The target is a domain of phosphatidylinositol 3-kinase, a lipid-signaling enzyme. Its binding site spans a strand, parts of helices and the neighboring loops, and the binder is an antibody Fv. Every structure here is computed, so each effect on binding is a prediction rather than a measurement.

Target sequence: GSPIPHHDEKTWNVGSSNRNKAENLLRGKRDGTFLVRESSKQGCYACSVVVDGEVKHCVINKTATGYGFAEPYNLYSSLKELVLHYQHTSLVQHNDSLNVTLAYPVYAQQRR

Starting design: VH: QITLKESGPTLVKPTQTLTLTCTVSGFSVTRAFIHWIRQPPGKALEWLGVIYVEDQTTYNAAFMSRLTITKDNSKNQVVLTMNNMDPVDTATYYCARLGPEMRFFAYWGQGTLVTVSS VL: DIQMTQSPSSLSASVGDRVTITCKASQDIMFYVAWYQQKPGKAPKLLIYDADDLQTGVPDRFSGSGYGTDFTFTISSLQPEDIATYFCQQAFSLPFTFGQGTKLEIK

Structure prediction before any mutation:
């Protein structure tokens, strides 16, 4: 089938940004709309995602075993590989306030 | 208002099974993780385990052979069962929940002291 | 398991003093440390999370810093109500582990 927009990193990786800019980009978007950005935490990225109408933020670690949200799940060789996994697996296992998948890249062209 | 409250016996004899209940309000146990943590008198806190939204559990390896955590969704409760209690298991037992967007406990029950003695 | 070692084990200071407590992790835990206050007979109260983030409702005289293995908790100007035991916790990996505590007293 056609590749989902997640395969195009430019649809979700917004690069240098901050929590406030991410919230502005995601304001009013449906649940599961997300982006990845640099984090204010040293050496980390962050995922910002809409859950129950609110923007939530979680840190993406880079460890010796890979990218991830927490041990023992720091397993992905790239941000893209992490995003593709959580496109079909909920983030809820990492925090119960994050029951959502990374369904809709923020810059993907979608009519819905 | 998110609240948690532990209940159960305060005195248990060695070898007996401890059963503690965490009753929560302000949220549903079907949508939250509940952790159990204990504190022996004058000592550091010890994390015991967690039950997730789909009833999977993770236990501290030090306790996993005698520890069970379950939910009762109809009563909005989480239940800790610990077999073969010993005087060293004397502690205040807490149920707790992580704060939003963090891996740390923003919400604690008041705790219940369980004494294990003959 | 990751060990969290606090120093000092007890501390005596005067009102208005700057108080510093340290916590050392047995391995790199990045910033995944929290600091709690616990008064006798009470549940712990979260003060600082993710090394340097202040929990809602906590006075700004409390702060934290550090990355990797060495972490510092500071009370900038000690108040009488700050008499308590303070301890750190790592959340880099399960099982979560806690420091043994620092008992803070007023001279």
């Amino acid at each position: 089938g056609s590749p989902i927009p997640h395969h195009d990193e430019k649809t979700w990786n917004v690069g240098s940004s901050n929590r406030n800019k991410a919230e502005n980009l995601l304001r009013g978007k449906r649940d599961g709309t997300f982006l990845v950005r640099e984090s204010s935490k040293q050496g980390c990225y962050a995922c910002s995602v809409v859950v129950d109408g609110e923007v939530k933020h979680c840190v993406i670690n880079k460890t010796a075993t890979g990218y991830g949200f927490a041990e023992p799940y720091n397993l992905y060789s790239s941000l893209k590989e992490l995003v593709l996994h959580y496109q079909h697996t909920s983030l809820v296992q990492h925090n119960d306030s994050l029951n959502v998948t990374l369904a809709y890249p923020v810059y993907a062209q979608q009519r819905r | 208002q998110i609240t948690l409250k532990e209940s159960g016996p305060t005195l248990v004899k060695p070898t007996q099974t401890l059963t503690l209940t965490c009753t929560v309000s302000g949220f549903s146990v079907t949508r939250a993780f509940i952790h159990w943590i204990r504190q022996p008198p004058g000592k550091a806190l010890e994390w015991l385990g967690v039950i997730y939204v789909e009833d999977q559990t993770t236990y501290n390896a030090a306790f996993m052979s005698r520890l069970t955590i379950t939910k009762d969704n109809s009563k909005n409760q989480v239940v800790l069962t610990m077999n073969n209690m010993d005087p060293v298991d004397t502690a205040t037992y807490y149920c707790a929940r992580l704060g939003p967007e963090m891996r740390f406990f923003a919400y604690w029950g008041q705790g219940t002291l369980v004494t294990v003695s003959s | 398991d990751i060990q969290m070692t606090q120093s000092p084990s007890s501390l005596s200071a005067s009102v208005g003093d700057r108080v510093t407590i340290t916590c050392k992790a047995s391995q790199d835990i990045m910033f995944y440390v929290a600091w709690y206050q616990q008064k006798p007979g009470k549940a712990p109260k979260l003060l600082i999370y993710d090394a340097d983030d202040l929990q809602t409702g906590v006075p700004d005289r409390f702060s934290g810093s550090g990355y990797g293995t060495d972490f510092t908790f500071t009370i900038s100007s000690l108040q009488p109500e700050d008499i308590a035991t303070y301890f750190c916790q790592q959340a880099f990996s399960l099982p979560f582990t806690f420091g043994q505590g620092t008992k803070l007293e007023i001279k």

Heavy-chain residues carry the prefix H:, light-chain residues L:, and target residues none. Numbering runs sequentially along each chain, not by an antibody scheme.

The first round combines H:F33I, H:G99H, H:E101V and L:F92S. H:F33, in CDR-H1, rests against V92, Q93, N95 and D96. In CDR-H3, the H:G99 backbone hydrogen-bonds to N95, while H:E101 pairs with R19, touches K56 and bonds to the H57 backbone. L:F92, in CDR-L3, contacts E71. Predicted affinity declines steeply from the starting design, and no reliable bound arrangement emerges. The set is dropped, with no single substitution to blame.

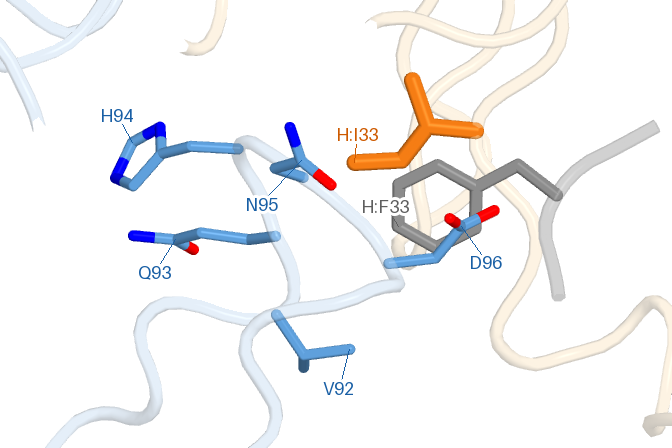
H:F33I beside V92, Q93, H94, N95 and D96, with the old side chain gray, the new one orange and target residues blue. Throughout, dashed lines are the polar contacts of just the one model drawn; only those that persist from model to model count as bonds in the text.

Round two tries H:V53Y, L:F31D, L:F92L and L:S93F. H:V53, in CDR-H2, grazes V92; L:F31, in CDR-L1, lies against K41 and V59; the other two meet E71. Modeled binding is greatly reduced, and the binder's placement is uncertain. Putting a charge beside nonpolar V59 may contribute.

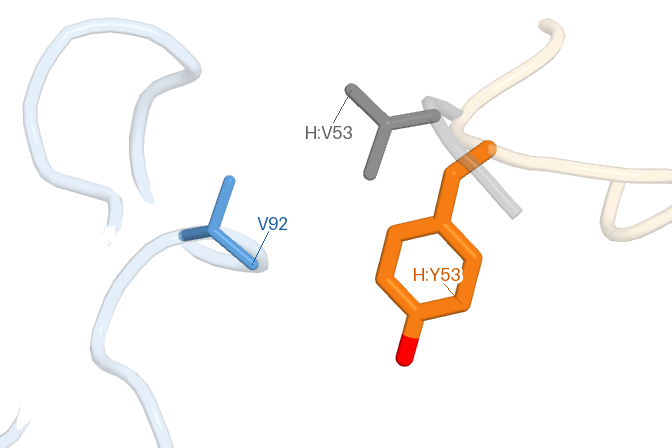
H:V53Y near V92, with the variant overlaid on the earlier design's pose.

Round three makes only L:F92W, at the phenylalanine touching E71. With it applied, binding is predicted to be enhanced, and this becomes the best design so far. Tryptophan keeps E71 and also reaches T63, although L:M30 eases away from N61. The larger ring probably helps by covering more of the target's surface.

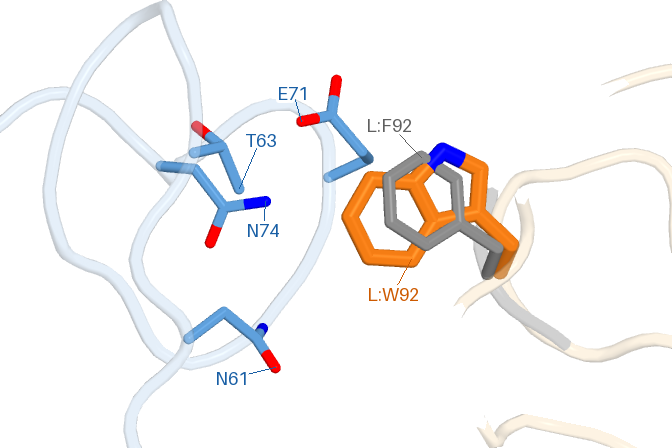
L:F92W with N61, T63, E71 and N74.

Round four brings H:R31G, H:P100D and the reversal L:W92F. H:R31, in CDR-H1, forms a salt bridge with D52; H:P100, in CDR-H3, brushes N95 and S97; L:W92 covers T63 and E71. The modeling suggests that the set disfavors complex formation, so it is dropped. H:D100 pairs with K56 and touches S97, but the D52 bridge, the T63 contact and a backbone bond from H:E101 to S97 disappear. Undoing the tryptophan plausibly explains part of the decline.

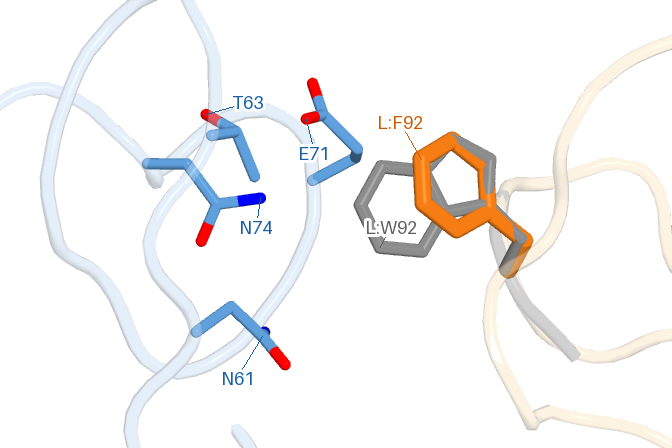
L:W92F with N61, T63, E71 and N74.

Round five combines H:M102N, L:M30S, L:F31W and L:D50E. The backbones of H:M102 in CDR-H3 and L:D50 in CDR-L2 bond to N95 and K41, respectively. L:M30 skims C44 and N61, and L:F31 contacts K41 and V59. Adding these is expected to make binding much weaker. No dependable complex emerges, so crowding near K41 by two larger side chains is only a guess.

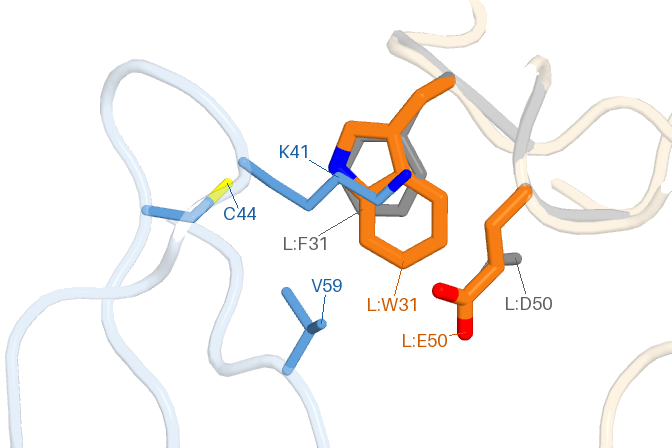
L:F31W and L:D50E near K41, C44 and V59, overlaid on the earlier design's pose.

Round six tests H:F33N, replacing the ring that lies across V92, Q93, N95 and D96. Predicted affinity falls far below the best design so far. Asparagine makes only glancing contact with V92, Q93 and D96, and H:E101 loses its bond to the H57 backbone. A small polar amide seems unable to fill the space the ring occupies.

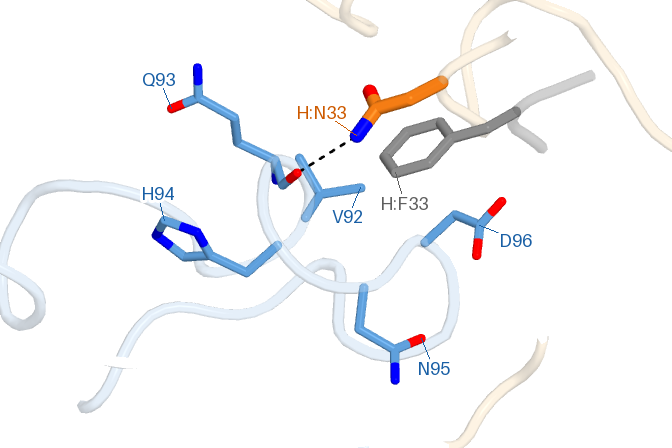
H:F33N beside V92, Q93, H94, N95 and D96.

Round seven changes the same ring with H:F33H, alongside H:V53R and H:Q56D in CDR-H2. H:V53 sits against V92, while H:Q56 has no lasting target contact. Computed binding improves, and all three carry forward. Histidine stays against V92 and D96, keeps the backbone bond to D96 and adds a hydrogen bond to the V92 backbone. Arginine touches V92 and N99 and bonds to the D96 backbone, while H:E101 loses its bond to S97. The added polar contacts may drive the gain, but no substitution is isolated.

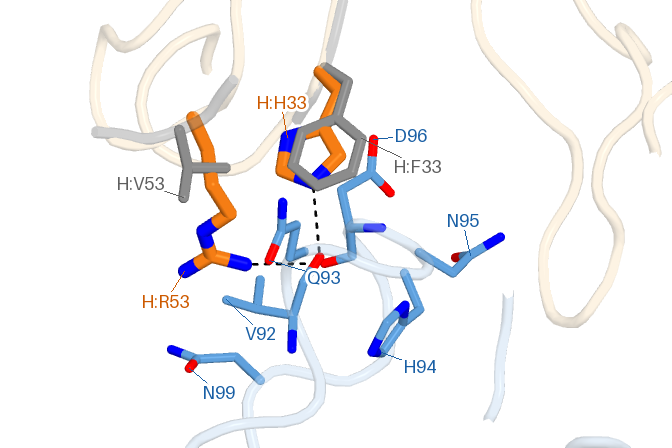
H:F33H and H:V53R with V92, Q93, H94, N95, D96 and N99.

Round eight makes H:R31K, at the arginine paired with D52. With lysine in place, predicted binding is roughly maintained, and the substitution is not kept. The salt bridge disappears and lysine merely brushes D96, suggesting that this bridge contributes little.

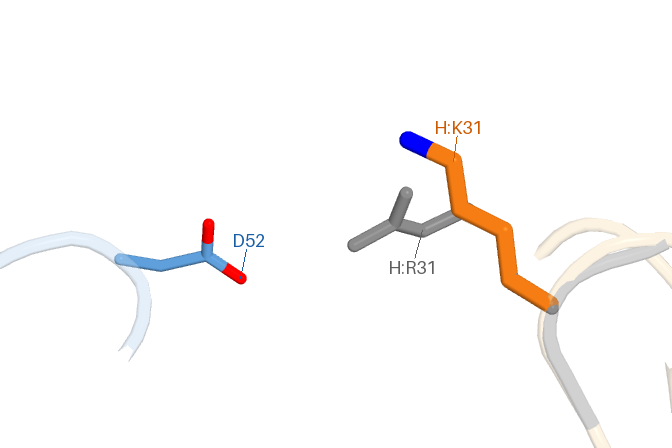
H:R31K near D52.

Round nine tries H:H33Q, where histidine nestles against V92 and D96 and hydrogen-bonds to both. The substitution is predicted to disfavor complex formation, so histidine stays. Glutamine preserves the hydrogen bonds but loses the close fit against V92. H:R53 also lets go of D96 and N99, and H:R31 of D52. Hydrogen bonding alone appears insufficient here; shape probably matters too.

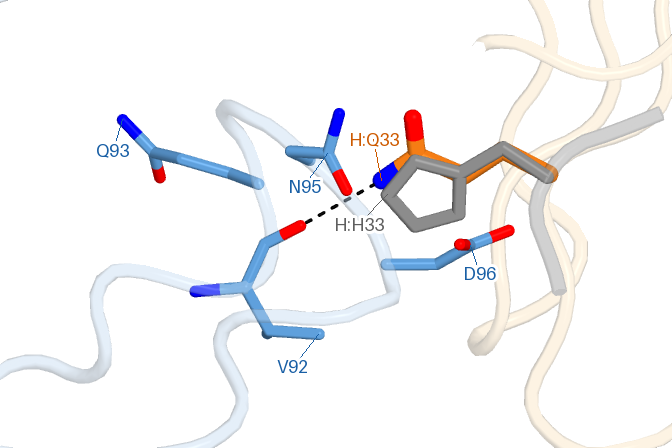
H:H33Q beside V92, Q93, N95 and D96.

Round ten combines H:R53H, H:E54N, L:L54R and L:A91G. H:R53 contacts V92, N99 and the D96 backbone, and neighboring H:E54 grazes V92. Neither L:L54 in CDR-L2 nor L:A91 in CDR-L3 consistently touches the target. Adding the four is expected to make binding tighter, and they join the best design so far. H:H53 retains only the V92 contact, and the other three make no stable contact. H:E101 gains backbone bonds to N95 and S97, while H:R103 loses its bond to the F69 backbone. CDR-H3 may sit better, though the contacts do not reveal which substitution matters.

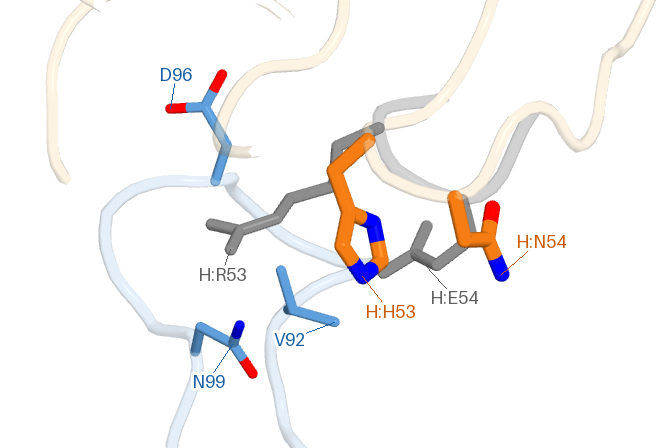
H:R53H and H:E54N with V92, D96 and N99.

Round eleven makes L:Y32H in CDR-L1, where tyrosine leans on N61 and hydrogen-bonds to it. Predicted affinity shows no real departure from the best design so far, which keeps tyrosine. Histidine preserves the hydrogen bond without the snug contact; L:F31 picks up C44, and H:E101 loses its backbone bond to N95. Either polar ring seems adequate beside N61.

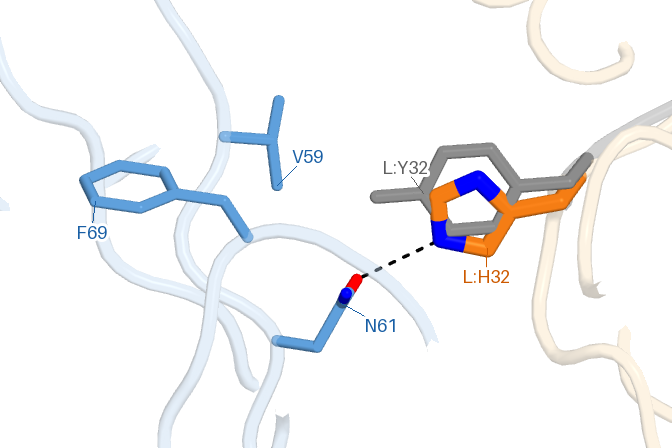
L:Y32H with V59, N61 and F69.

Round twelve brings H:Y52S, H:P100I, L:F31M and L:S93Y. L:F31 rests on K41 and V59, while the others make light contact: H:Y52 in CDR-H2 with Q93, H:P100 with N95 and S97, and L:S93 with E71. Modeled binding is sharply reduced, with no trustworthy placement. Losing two aromatic rings and a loop-stiffening proline could be costly, but their effects cannot be separated.

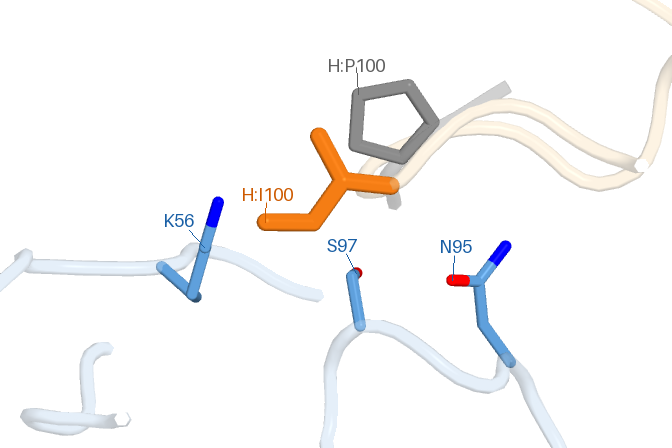
H:P100I near K56, N95 and S97, overlaid on the earlier design's pose.

Round thirteen tests H:H53V, restoring the starting residue where histidine touches V92. With valine back, binding is predicted to be greatly reduced. Valine still touches V92, but contacts shift elsewhere. H:G99 loses N95, and H:E101 loses K56 and H57, while H:H33 bonds to the Q93 backbone, the H:P100 backbone bonds to N95 and H:M102 meets H94. In this background, histidine may help hold the heavy-chain loops in register with the target.

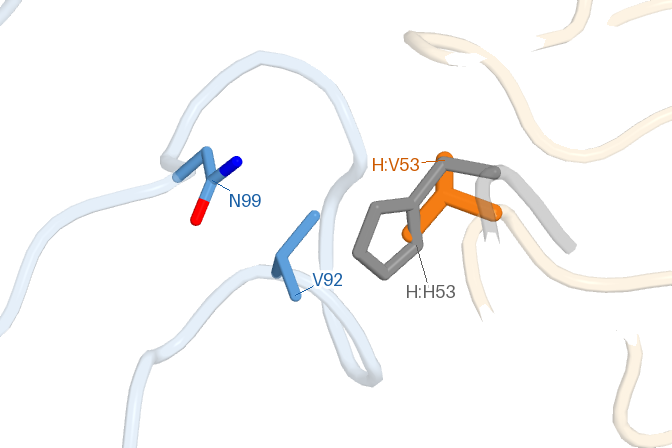
H:H53V with V92 and N99.

Round fourteen restores three starting residues through H:H33F, H:H53V and L:W92F. Both histidines contact V92, H:H33 also engages D96, and the tryptophan covers T63 and E71. The set is computed to strongly disfavor complex formation, and no convincing bound structure appears. That agrees with the individual comparisons at H:53 and L:92, but leaves the share of H:H33F unknown.

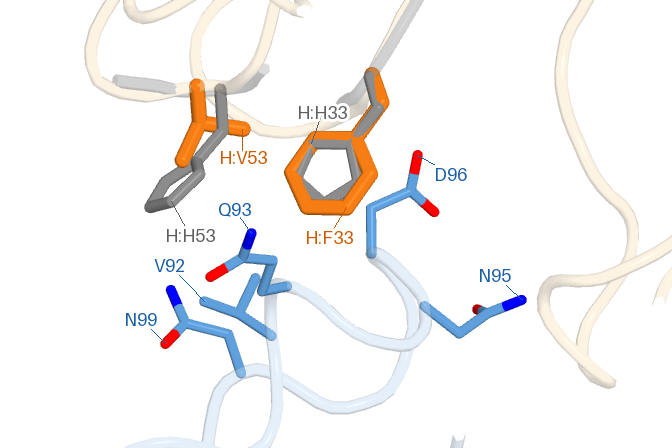
H:H33F and H:H53V near V92, Q93, N95, D96 and N99, overlaid on the earlier design's pose.

Round fifteen tries H:A32Y, at a CDR-H1 alanine that just reaches D96. Adding it is expected to make binding much weaker, and the complex cannot be modeled with confidence. Tyrosine may be too bulky for this spot, either crowding the target or distorting the loop that presents H:H33.

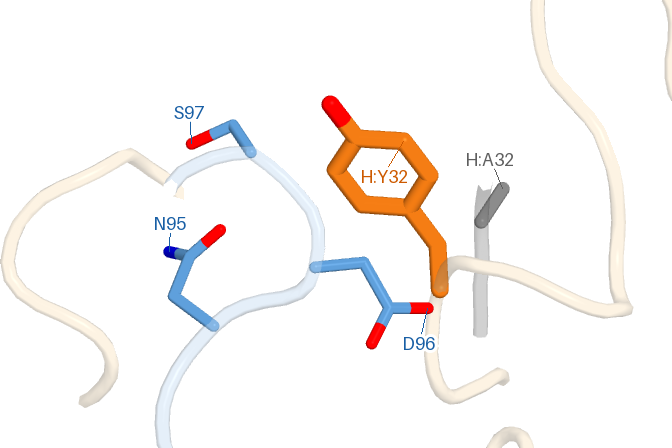
H:A32Y beside N95, D96 and S97.

Round sixteen combines H:H33P, H:R103D and L:D50L. H:H33 engages V92 and D96, H:R103 in CDR-H3 rests on A70, and the L:D50 backbone bonds to K41. Predicted affinity drops far below the best design so far, leaving the binding geometry unresolved. Proline lacks a backbone hydrogen-bond donor and the other two substitutions alter charge, so any of them could contribute.

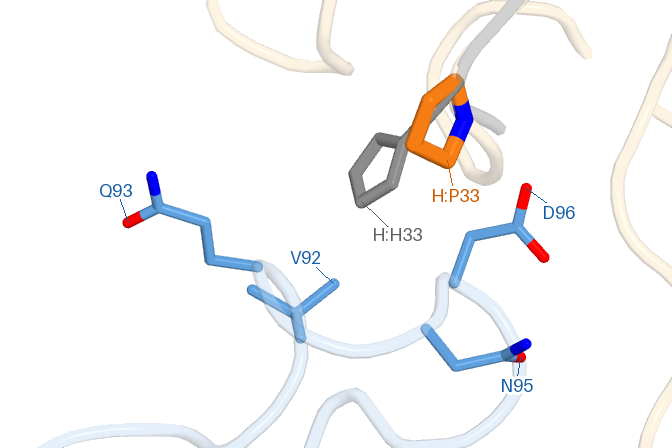
H:H33P near V92, Q93, N95 and D96, overlaid on the earlier design's pose.

Round seventeen makes H:H33I alone, at the histidine against V92 and D96. Computed binding is essentially unchanged, and histidine is retained. Isoleucine gives up V92 but fits against Q93 and D96 and keeps the backbone bond to D96. H:F27 gains contact with D96 and H:H53 with Q93; H:E101 trades its backbone bonds to N95 and S97 for a salt bridge with R19; and H:R31 loses D52. These changes apparently balance, hinting that isoleucine was not the main trouble in round one, although the background differs.

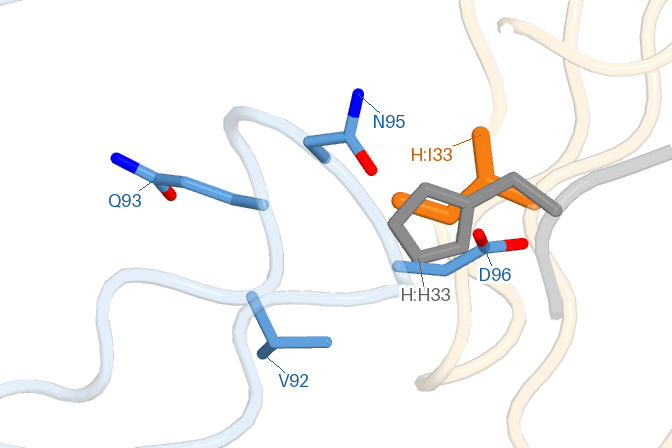
H:H33I beside V92, Q93, N95 and D96.

The best design overall is the one from round ten. It carries H:F33H, H:V53H, H:E54N, H:Q56D, L:L54R, L:A91G and L:F92W, and is predicted to bind far better than the start, with a confidently modeled interface.

Final design: VH: QITLKESGPTLVKPTQTLTLTCTVSGFSVTRAHIHWIRQPPGKALEWLGVIYHNDDTTYNAAFMSRLTITKDNSKNQVVLTMNNMDPVDTATYYCARLGPEMRFFAYWGQGTLVTVSS VL: DIQMTQSPSSLSASVGDRVTITCKASQDIMFYVAWYQQKPGKAPKLLIYDADDRQTGVPDRFSGSGYGTDFTFTISSLQPEDIATYFCQQGWSLPFTFGQGTKLEIK

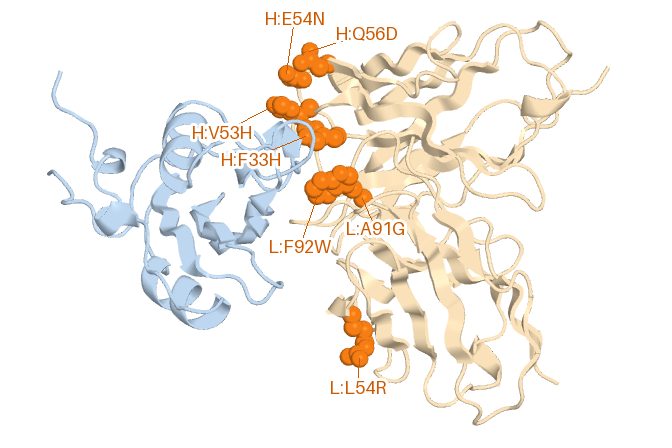
The whole final complex, with the target pale blue, the binder pale orange and side chains that differ from the start as orange spheres.

The predictions favor a heavy chain that fits closely against the target from V92 to S97. At H:33, histidine and isoleucine both serve, while the amides asparagine and glutamine lose ground. At H:53, histidine is strongly preferred to valine in the final background, and at H:32, small alanine to tyrosine. CDR-H3 supplies a salt bridge from H:R97 to D96 and backbone bonds to N95 from H:G99, H:E101 and H:M102, though none of these positions is tested alone.

On the light chain, the predictions favor a large aromatic at L:92, with tryptophan spanning T63 and E71. L:F31 covers K41 and V59, and the acidic L:D52 and L:D53 pair with K41. There is latitude for tyrosine or histidine at L:32, and for arginine or lysine at H:31. Every set that replaces L:F31 or L:D50 or alters CDR-H3 fares worse, which argues for caution without assigning individual blame. The clearest things to avoid are an amide at H:33, a bulky ring at H:32 and a return to valine at H:53.